# An 81-residue minibinder against a Halococcus peroxiredoxin

The starting design was a helical minibinder that sat against an acidic patch of a thioredoxin-dependent peroxiredoxin from Halococcus. Every structure and verdict on binding here came from computation, not experiment.

Target sequence: MPQVGQTAPAFSLQNQDGESVSLSEFEGQRTVLYFYPKAGTEGCTIEANNFGDAFDEFEQHDAQVLGVSTDSVADLAAFRDDEELPFTLLSDEDGSVAEKYDSAGDGTALRNTFVIGPNGDIEAVYEDVSPGEHAEQVLDDVAAREVA

Starting design: SAAARAVRKYIRKSKDPKMKKKLRKLLRRVENVSKEKVISKIFKQYKAKYKGADEEGQAHWDELRKAIRAAKRAVKKAAKQ

A model of the two together, with the target as the first chain:
């Protein structure tokens, strides 16, 4: 498991529009990188909508939200369209990025979240999260760090 | 406007007369809006209005959040030109 204070493992994945996105693009701002098992399921939909509801506030704190699953680009595009999600979804079909973050399950990603600071180091790790309150929990964390 | 077109899509999709009424009210608020920040303010106002709502109110909020998100995305896309 990547630990607080360690450099976040690098990656490049396709987003829901088939565009390549690399973690390094977000240097200088905070990144909320959350893993989830499967687009369109009840728990994953609740979690995504809660991050979506908070997305303007994350942007106000100069933070990006990236959701990662083993779903295809096409499935993520459908998930985005069905829920009108405002943040980036990333396709990790082979699970290789989930493996780097010790977040690979049996064919799907585990529900873990990493807060990555402006310098690329991990600031917080949330393991085995519950969908209902997690986005607000992370927002409070991000907001508190900016004040310091 | 781009925001208005996005909300009209949701009006056409809705099969619930109560929901259509709420979406038409939203349409009037976004009809002449061309800036993302104005849509974000509207989103916050609607989110606060439905805080603590019962199941019917929550279902209405779920649809309104999608319509407002679609309006914001449409405004953002139009601004890139």
């Amino acid at each position: 498991m990547p630990q607080v204070g360690q450099t976040a493992p690098a990656f490049s994945l396709q987003n829901q529009d088939g565009e390549s996105v690399s973690l390094s693009e977000f240097e200088g701002q905070r990144t909320v990188l959350y893993f989830y098992p499967k687009a369109g399921t009840e728990g994953c939909t609740i979690e995504a909508n809660n991050f979506g509801d908070a997305f303007d506030e994350f942007e106000q704190h100069d933070a990006q939200v990236l959701g990662v699953s083993t779903d295809s680009v096409a499935d993520l595009a459908a998930f985005r369209d069905d829920e009108e999600l405002p943040f980036t979804l990333l396709s990790d079909e082979d699970g290789s990025v989930a493996e780097k973050y010790d977040s690979a399950g049996d064919g799907t990603a585990l529900r873990n979240t990493f807060v990555i600071g402006p310098n690329g180091d991990i600031e917080a790790v949330y393991e085995d999260v519950s969908p209902g309150e997690h986005a607000e929990q992370v927002l409070d964390d991000v907001a508190a760090r900016e004040v310091a | 406007s781009a925001a208005a077109r996005a909300v009209r899509k949701y009006i056409r999709k809705s099969k619930d007369p109560k929901m259509k009424k709420k979406l038409r009210k939203l349409l009037r608020r976004v009809e002449n809006v061309s800036k993302e920040k104005v849509i974000s303010k509207i989103f916050k106002q609607y989110k606060a209005k439905y805080k603590g709502a019962d199941e019917e109110g929550q279902a209405h909020w779920d649809e309104l959040r999608k319509a407002i998100r679609a309006a914001k995305r449409a405004v953002k896309k139009a601004a890139k030109q």

Binder helix 4 supplied most of the interface. Its Arg65 and Arg69 formed salt bridges with target Asp53, while its Lys66, Lys72 and Arg73 paired with target Glu83, Asp56 and Asp81, respectively. From helix 3, Ser40 hydrogen-bonded to target Asp56 and Phe43 rested against target Asp53. From helix 1, Tyr10 hydrogen-bonded to target Glu84.

Each variant carried substitutions in the binder and was compared with the reference, the best design at that point.

## Phe43His and Lys72Glu

Combining Phe43His with Lys72Glu was predicted to destabilize the complex strongly. The variant could not be placed reliably, so its contacts were unknown. Glu72 put a negative charge where lysine had paired with target Asp56, suggesting repulsion, though replacing the phenyl ring beside target Asp53 may also have mattered.

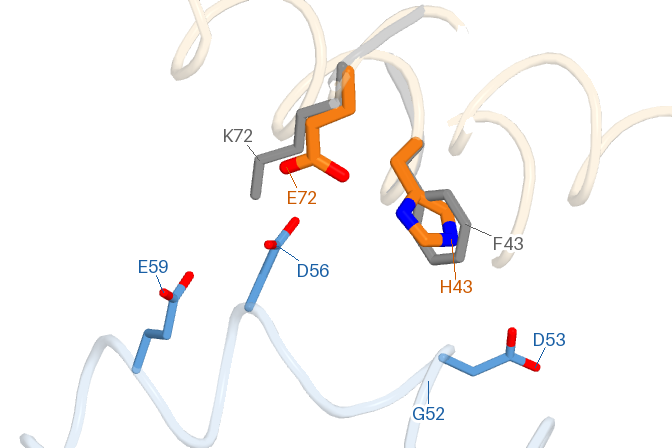
Lys72Glu and Phe43His overlaid on the reference pose, with old side chains in gray, new ones in orange, and target Gly52, Asp53, Asp56 and Glu59 in blue. Here and below, any dashes link polar atoms that lie close in one sampled model; the text counts only contacts that most of the models share.

## Ser40Asp and Lys72Arg

Ser40Asp and Lys72Arg were together predicted to destabilize the complex. Both original residues had engaged target Asp56, and no dependable pose emerged for their replacements. Arginine kept the positive charge, but an aspartate facing another aspartate was plausibly unfavorable.

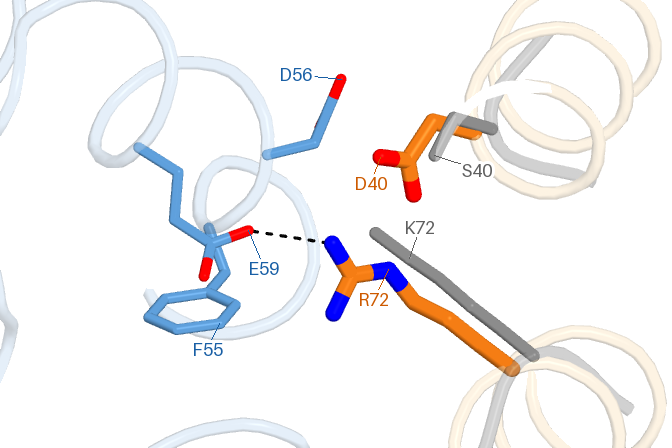
Lys72Arg and Ser40Asp with target Phe55, Asp56 and Glu59.

## Arg65Ile and Lys66Gly

For Arg65Ile with Lys66Gly, the prediction was a large destabilization. The binding geometry was uncertain, but neither new residue could reproduce the salt bridges to target Asp53 and Glu83. Glycine may also have loosened helix 4.

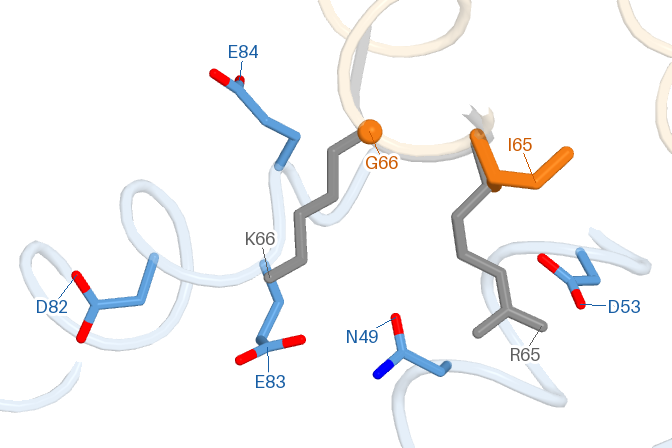
Lys66Gly and Arg65Ile overlaid on the reference pose, with target Asn49, Asp53, Asp82, Glu83 and Glu84.

## Lys47Arg and Lys49Gln

Lys47Arg and Lys49Gln, both in helix 3, were predicted to stabilize the complex, and this variant became the reference. Lys47 had only grazed target Asp53 and Glu57, whereas Arg47 hydrogen-bonded to the Asp53 backbone and formed a salt bridge with Glu57. Binder position 49 had no lasting contact in either form, so arginine's longer reach was the likelier explanation, although it was not tested alone.

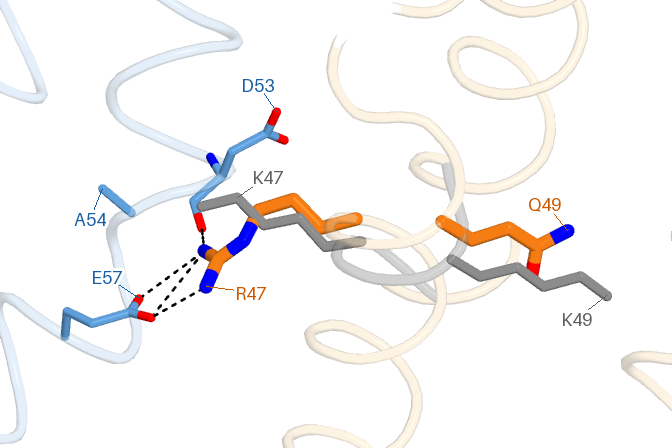
Lys47Arg and Lys49Gln with target Asp53, Ala54 and Glu57.

## Lys22Ile and Lys35Asp

With Lys22Ile in helix 2 and Lys35Asp in a loop, the complex was predicted to be more stable, and both were carried forward. Neither position consistently met the target before or after, so the contacts did not explain the gain.

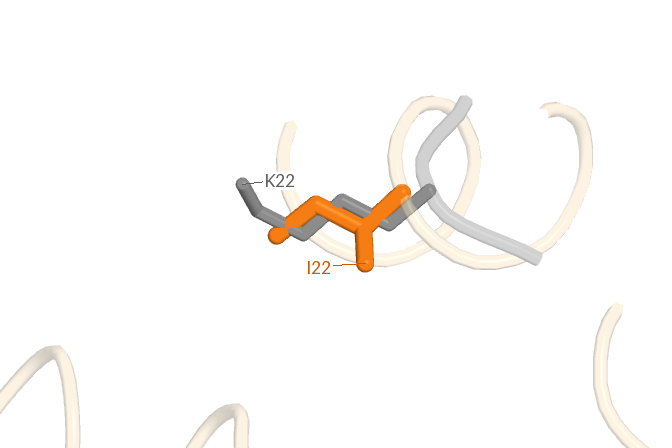
Lys22Ile, with no target residue near enough to draw.

## Tyr10Arg and Phe43Met

Tyr10Arg plus Phe43Met was predicted to destabilize the complex severely. The pair removed the aromatic rings lying against target Glu84 and Asp53, and the binder's placement became unclear. Extra positive charge apparently could not make up for that loss.

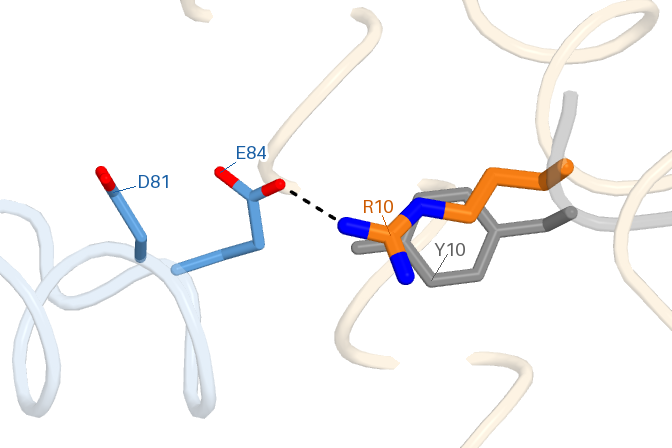
Tyr10Arg with target Asp81 and Glu84.

## Tyr10Phe and Arg69Trp

A large destabilization was predicted for Tyr10Phe with Arg69Trp. Besides pairing with target Asp53, Arg69 had hydrogen-bonded to target Asn49 and to the backbones of Asn49 and Glu83. No trustworthy pose was found, but bulky, neutral tryptophan was unlikely to rebuild that network, and phenylalanine lacked the hydroxyl for bonding to target Glu84.

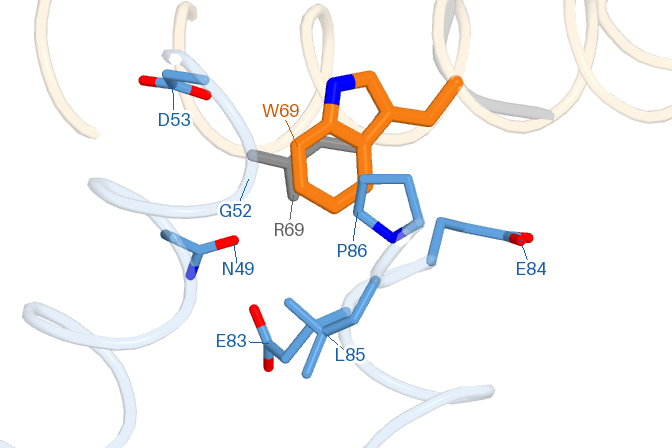
Arg69Trp overlaid on the reference pose, with target residues including Asn49, Asp53, Glu83 and Glu84.

## Gln58Glu and Glu63Val

Gln58Glu and Glu63Val in helix 4 were predicted to stabilize the complex strongly, and both joined the reference. Neither site held a persistent target contact before or after. Elsewhere, binder loop residue Lys51 gained a hydrogen bond to target Asn50 and settled against target Asp53 in a salt bridge. The benefit may therefore have been indirect, through a shift in that loop.

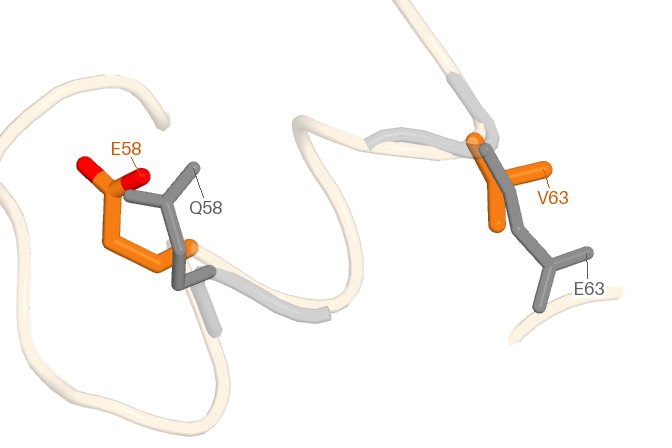
Gln58Glu and Glu63Val, with no target residue within drawing range.

## Ile22Leu and Arg47Lys

Pairing Ile22Leu with the reversion Arg47Lys was predicted to destabilize the complex. Position 22 still had no regular target partner, and Lys47 kept both the hydrogen bond to the target Asp53 backbone and the salt bridge with target Glu57. The contacts offered no clear cause, though the result fitted a preference for arginine at position 47.

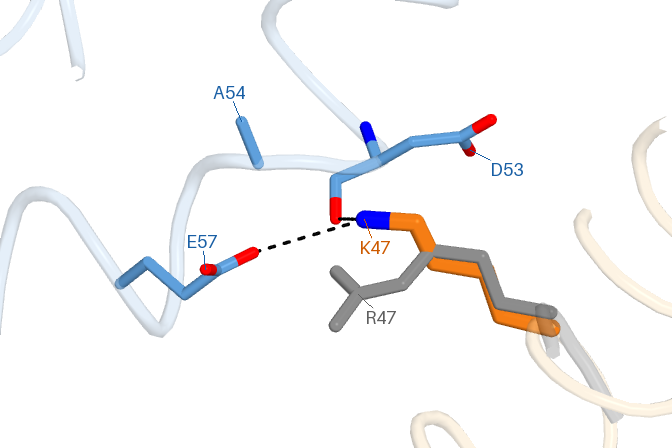
Arg47Lys with target Asp53, Ala54 and Glu57.

## Asn32Lys and Gln45Glu

Asn32Lys in a loop and Gln45Glu in helix 3 left predicted stability essentially unchanged and were not kept. Neither the old nor the new residues engaged the target consistently.

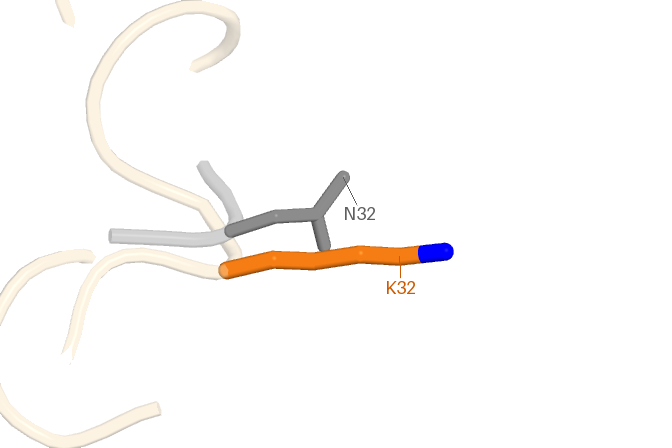
Asn32Lys, with no target residue close enough to show.

## Ser40Arg and Lys44Gln

The helix 3 substitutions Ser40Arg and Lys44Gln were predicted to destabilize the complex. Arg40 leaned on target Asp56 but lost serine's hydrogen bond and formed no salt bridge. Lys44 had brushed target Glu57 and Gln60, while Gln44 brushed only Glu57. Taken with the Ser40Asp variant, this suggested that a small, neutral hydrogen-bond donor suited position 40.

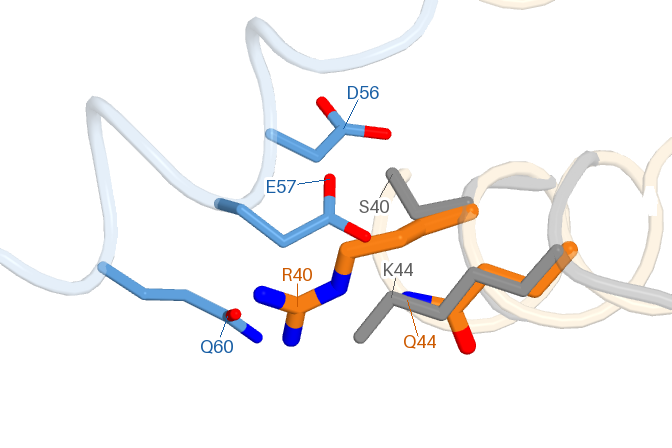
Ser40Arg and Lys44Gln with target Asp56, Glu57 and Gln60.

## Lys9Leu and Lys66Tyr

The complex was predicted to be far less stable with Lys9Leu in helix 1 and Lys66Tyr in helix 4. Lys9 had only skimmed target Glu84, but Lys66 had bonded to the target Asp82 backbone and paired with Glu83. Losing those interactions was the more obvious suspect, though the variant's pose was unresolved.

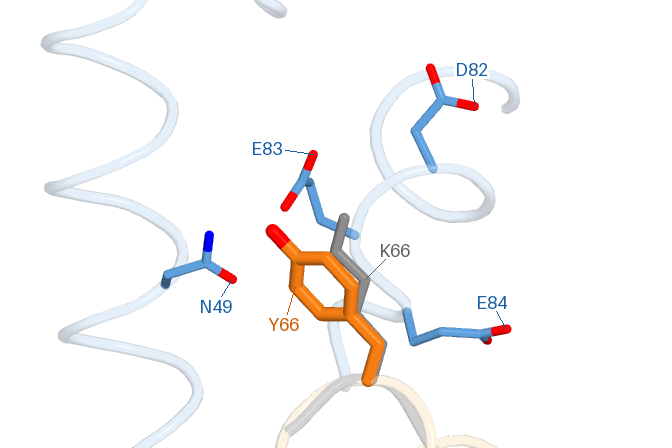
Lys66Tyr overlaid on the reference pose, with target Asn49, Asp82, Glu83 and Glu84.

## Lys9Arg and Trp61Phe

Lys9Arg with Trp61Phe was predicted to destabilize the complex greatly, even though Arg9 gained a salt bridge with target Glu84. In the reference, Trp61 of helix 4 lay against target Asp53 and hydrogen-bonded to it. The smaller phenylalanine ring had no donor and hardly reached it. Binder Lys51 also lost its hold on target Asn50 and Asp53, so these losses probably outweighed the new charge pair.

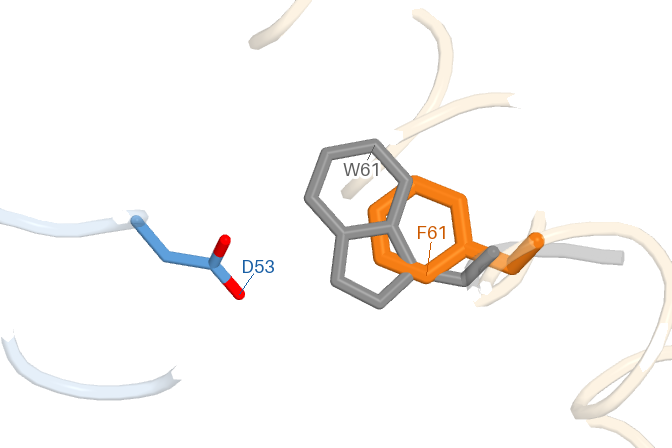
Trp61Phe with target Asp53.

## Lys9Ser and Tyr10Phe

Lys9Ser and Tyr10Phe brought a large predicted destabilization. Neither new residue maintained contact with target Glu84. Since Lys9 had been marginal there, the missing tyrosine hydroxyl was a plausible cause, though it was never removed on its own.

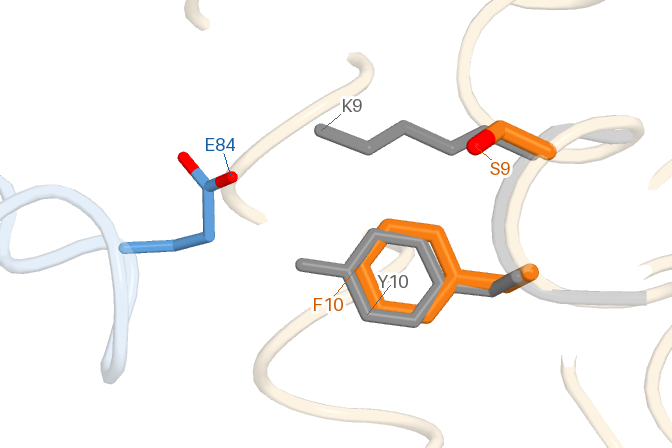
Tyr10Phe and Lys9Ser with target Glu84.

## Phe43Tyr and Lys66Arg

Together, Phe43Tyr and Lys66Arg were predicted to destabilize the complex sharply. Tyr43 added a hydrogen bond to target Asp53, and Arg66 kept lysine's links to target Asp82 and Glu83 but no longer rested on Glu84. Meanwhile, binder Trp61 lost contact with target Asp53, and binder Lys51 lost its hydrogen bond to target Asn50. The new hydroxyl may have competed with existing partners around Asp53.

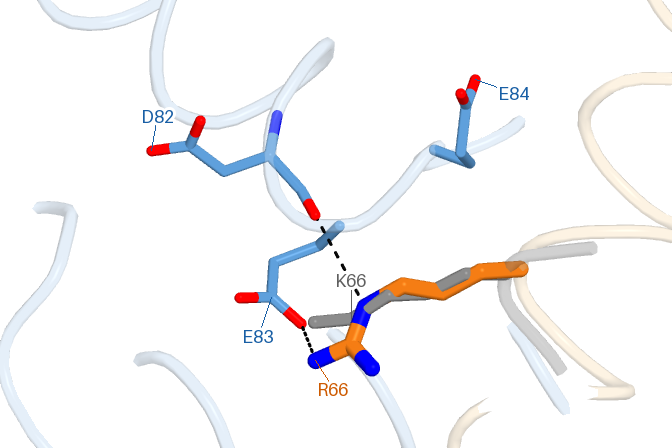
Lys66Arg with target Asp82, Glu83 and Glu84.

## Arg65Gln and Lys72Asn

Arg65Gln combined with Lys72Asn gave a much less stable predicted complex. No reliable arrangement was obtained, but neutral amides could not preserve the salt bridges to target Asp53 and Asp56, suggesting that polarity without charge was insufficient.

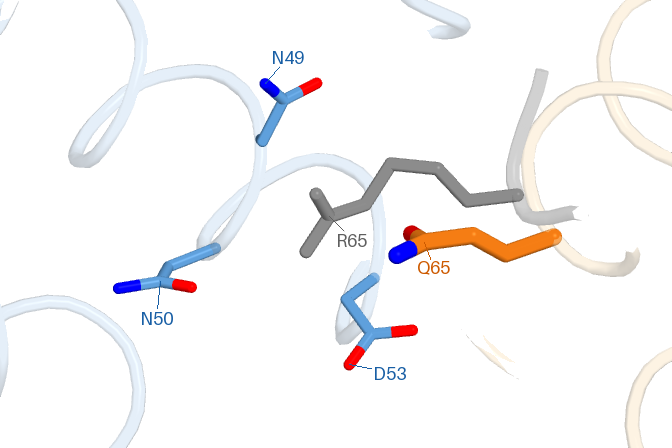
Arg65Gln with target Asn49, Asn50 and Asp53.

## Phe43Leu and Lys66Glu

Phe43Leu and Lys66Glu were predicted to destabilize the complex heavily. The pose was too uncertain to assign contacts. In the reference geometry, Glu66 would have faced acidic target Asp82, Glu83 and Glu84, inviting repulsion, while leucine removed the flat ring beside target Asp53.

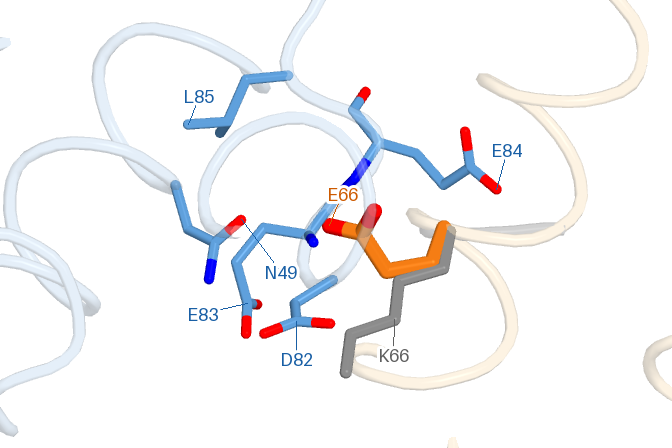
Lys66Glu overlaid on the reference pose, with target Asn49, Asp82, Glu83, Glu84 and Leu85.

## The resulting design

The best design was the Gln58Glu and Glu63Val variant, which also carried Lys22Ile, Lys35Asp, Lys47Arg and Lys49Gln. Its interface was modelled with confidence, and its complex was predicted to be far more stable than the starting one.

Final design: SAAARAVRKYIRKSKDPKMKKILRKLLRRVENVSDEKVISKIFKQYRAQYKGADEEGEAHWDVLRKAIRAAKRAVKKAAKQ

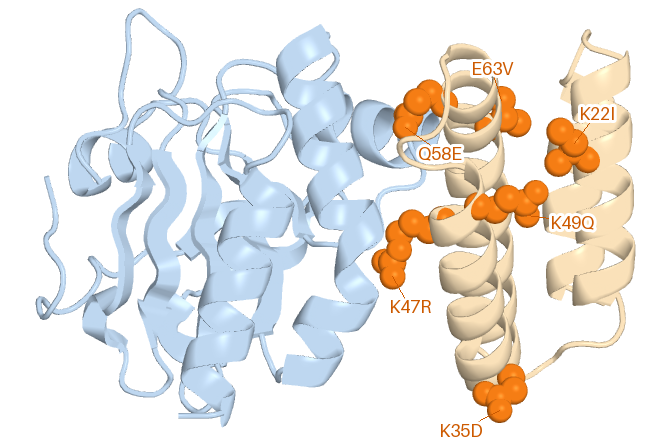
The whole final complex, with the target in pale blue, the binder in pale orange and side chains that differ from the start as orange spheres.

## What the predictions favored

The predictions favored well-placed positive charges and hydrogen-bond donors facing the target's carboxylates. Target Asp53 was the hub, surrounded by the binder's basic Lys51, Arg65 and Arg69 and aromatic Phe43 and Trp61, with binder Arg47 linking its backbone to target Glu57. Target Asp56 was best served by the binder's small Ser40 and basic Lys72. The target stretch from Asp82 to Glu84 favored lysine at binder position 66 and a hydroxyl-bearing ring at position 10.

Because substitutions came in pairs, these preferences remained inferences. The predictions argued against neutralizing or reversing the contacting charges of helix 4, placing acids opposite acids, or stripping the donors from Tyr10 and Trp61. Even conservative substitutions that added a bond fared poorly when contacts around target Asp53 were lost. Gains came instead from positions that had made little or no contact, with the central interactions left intact.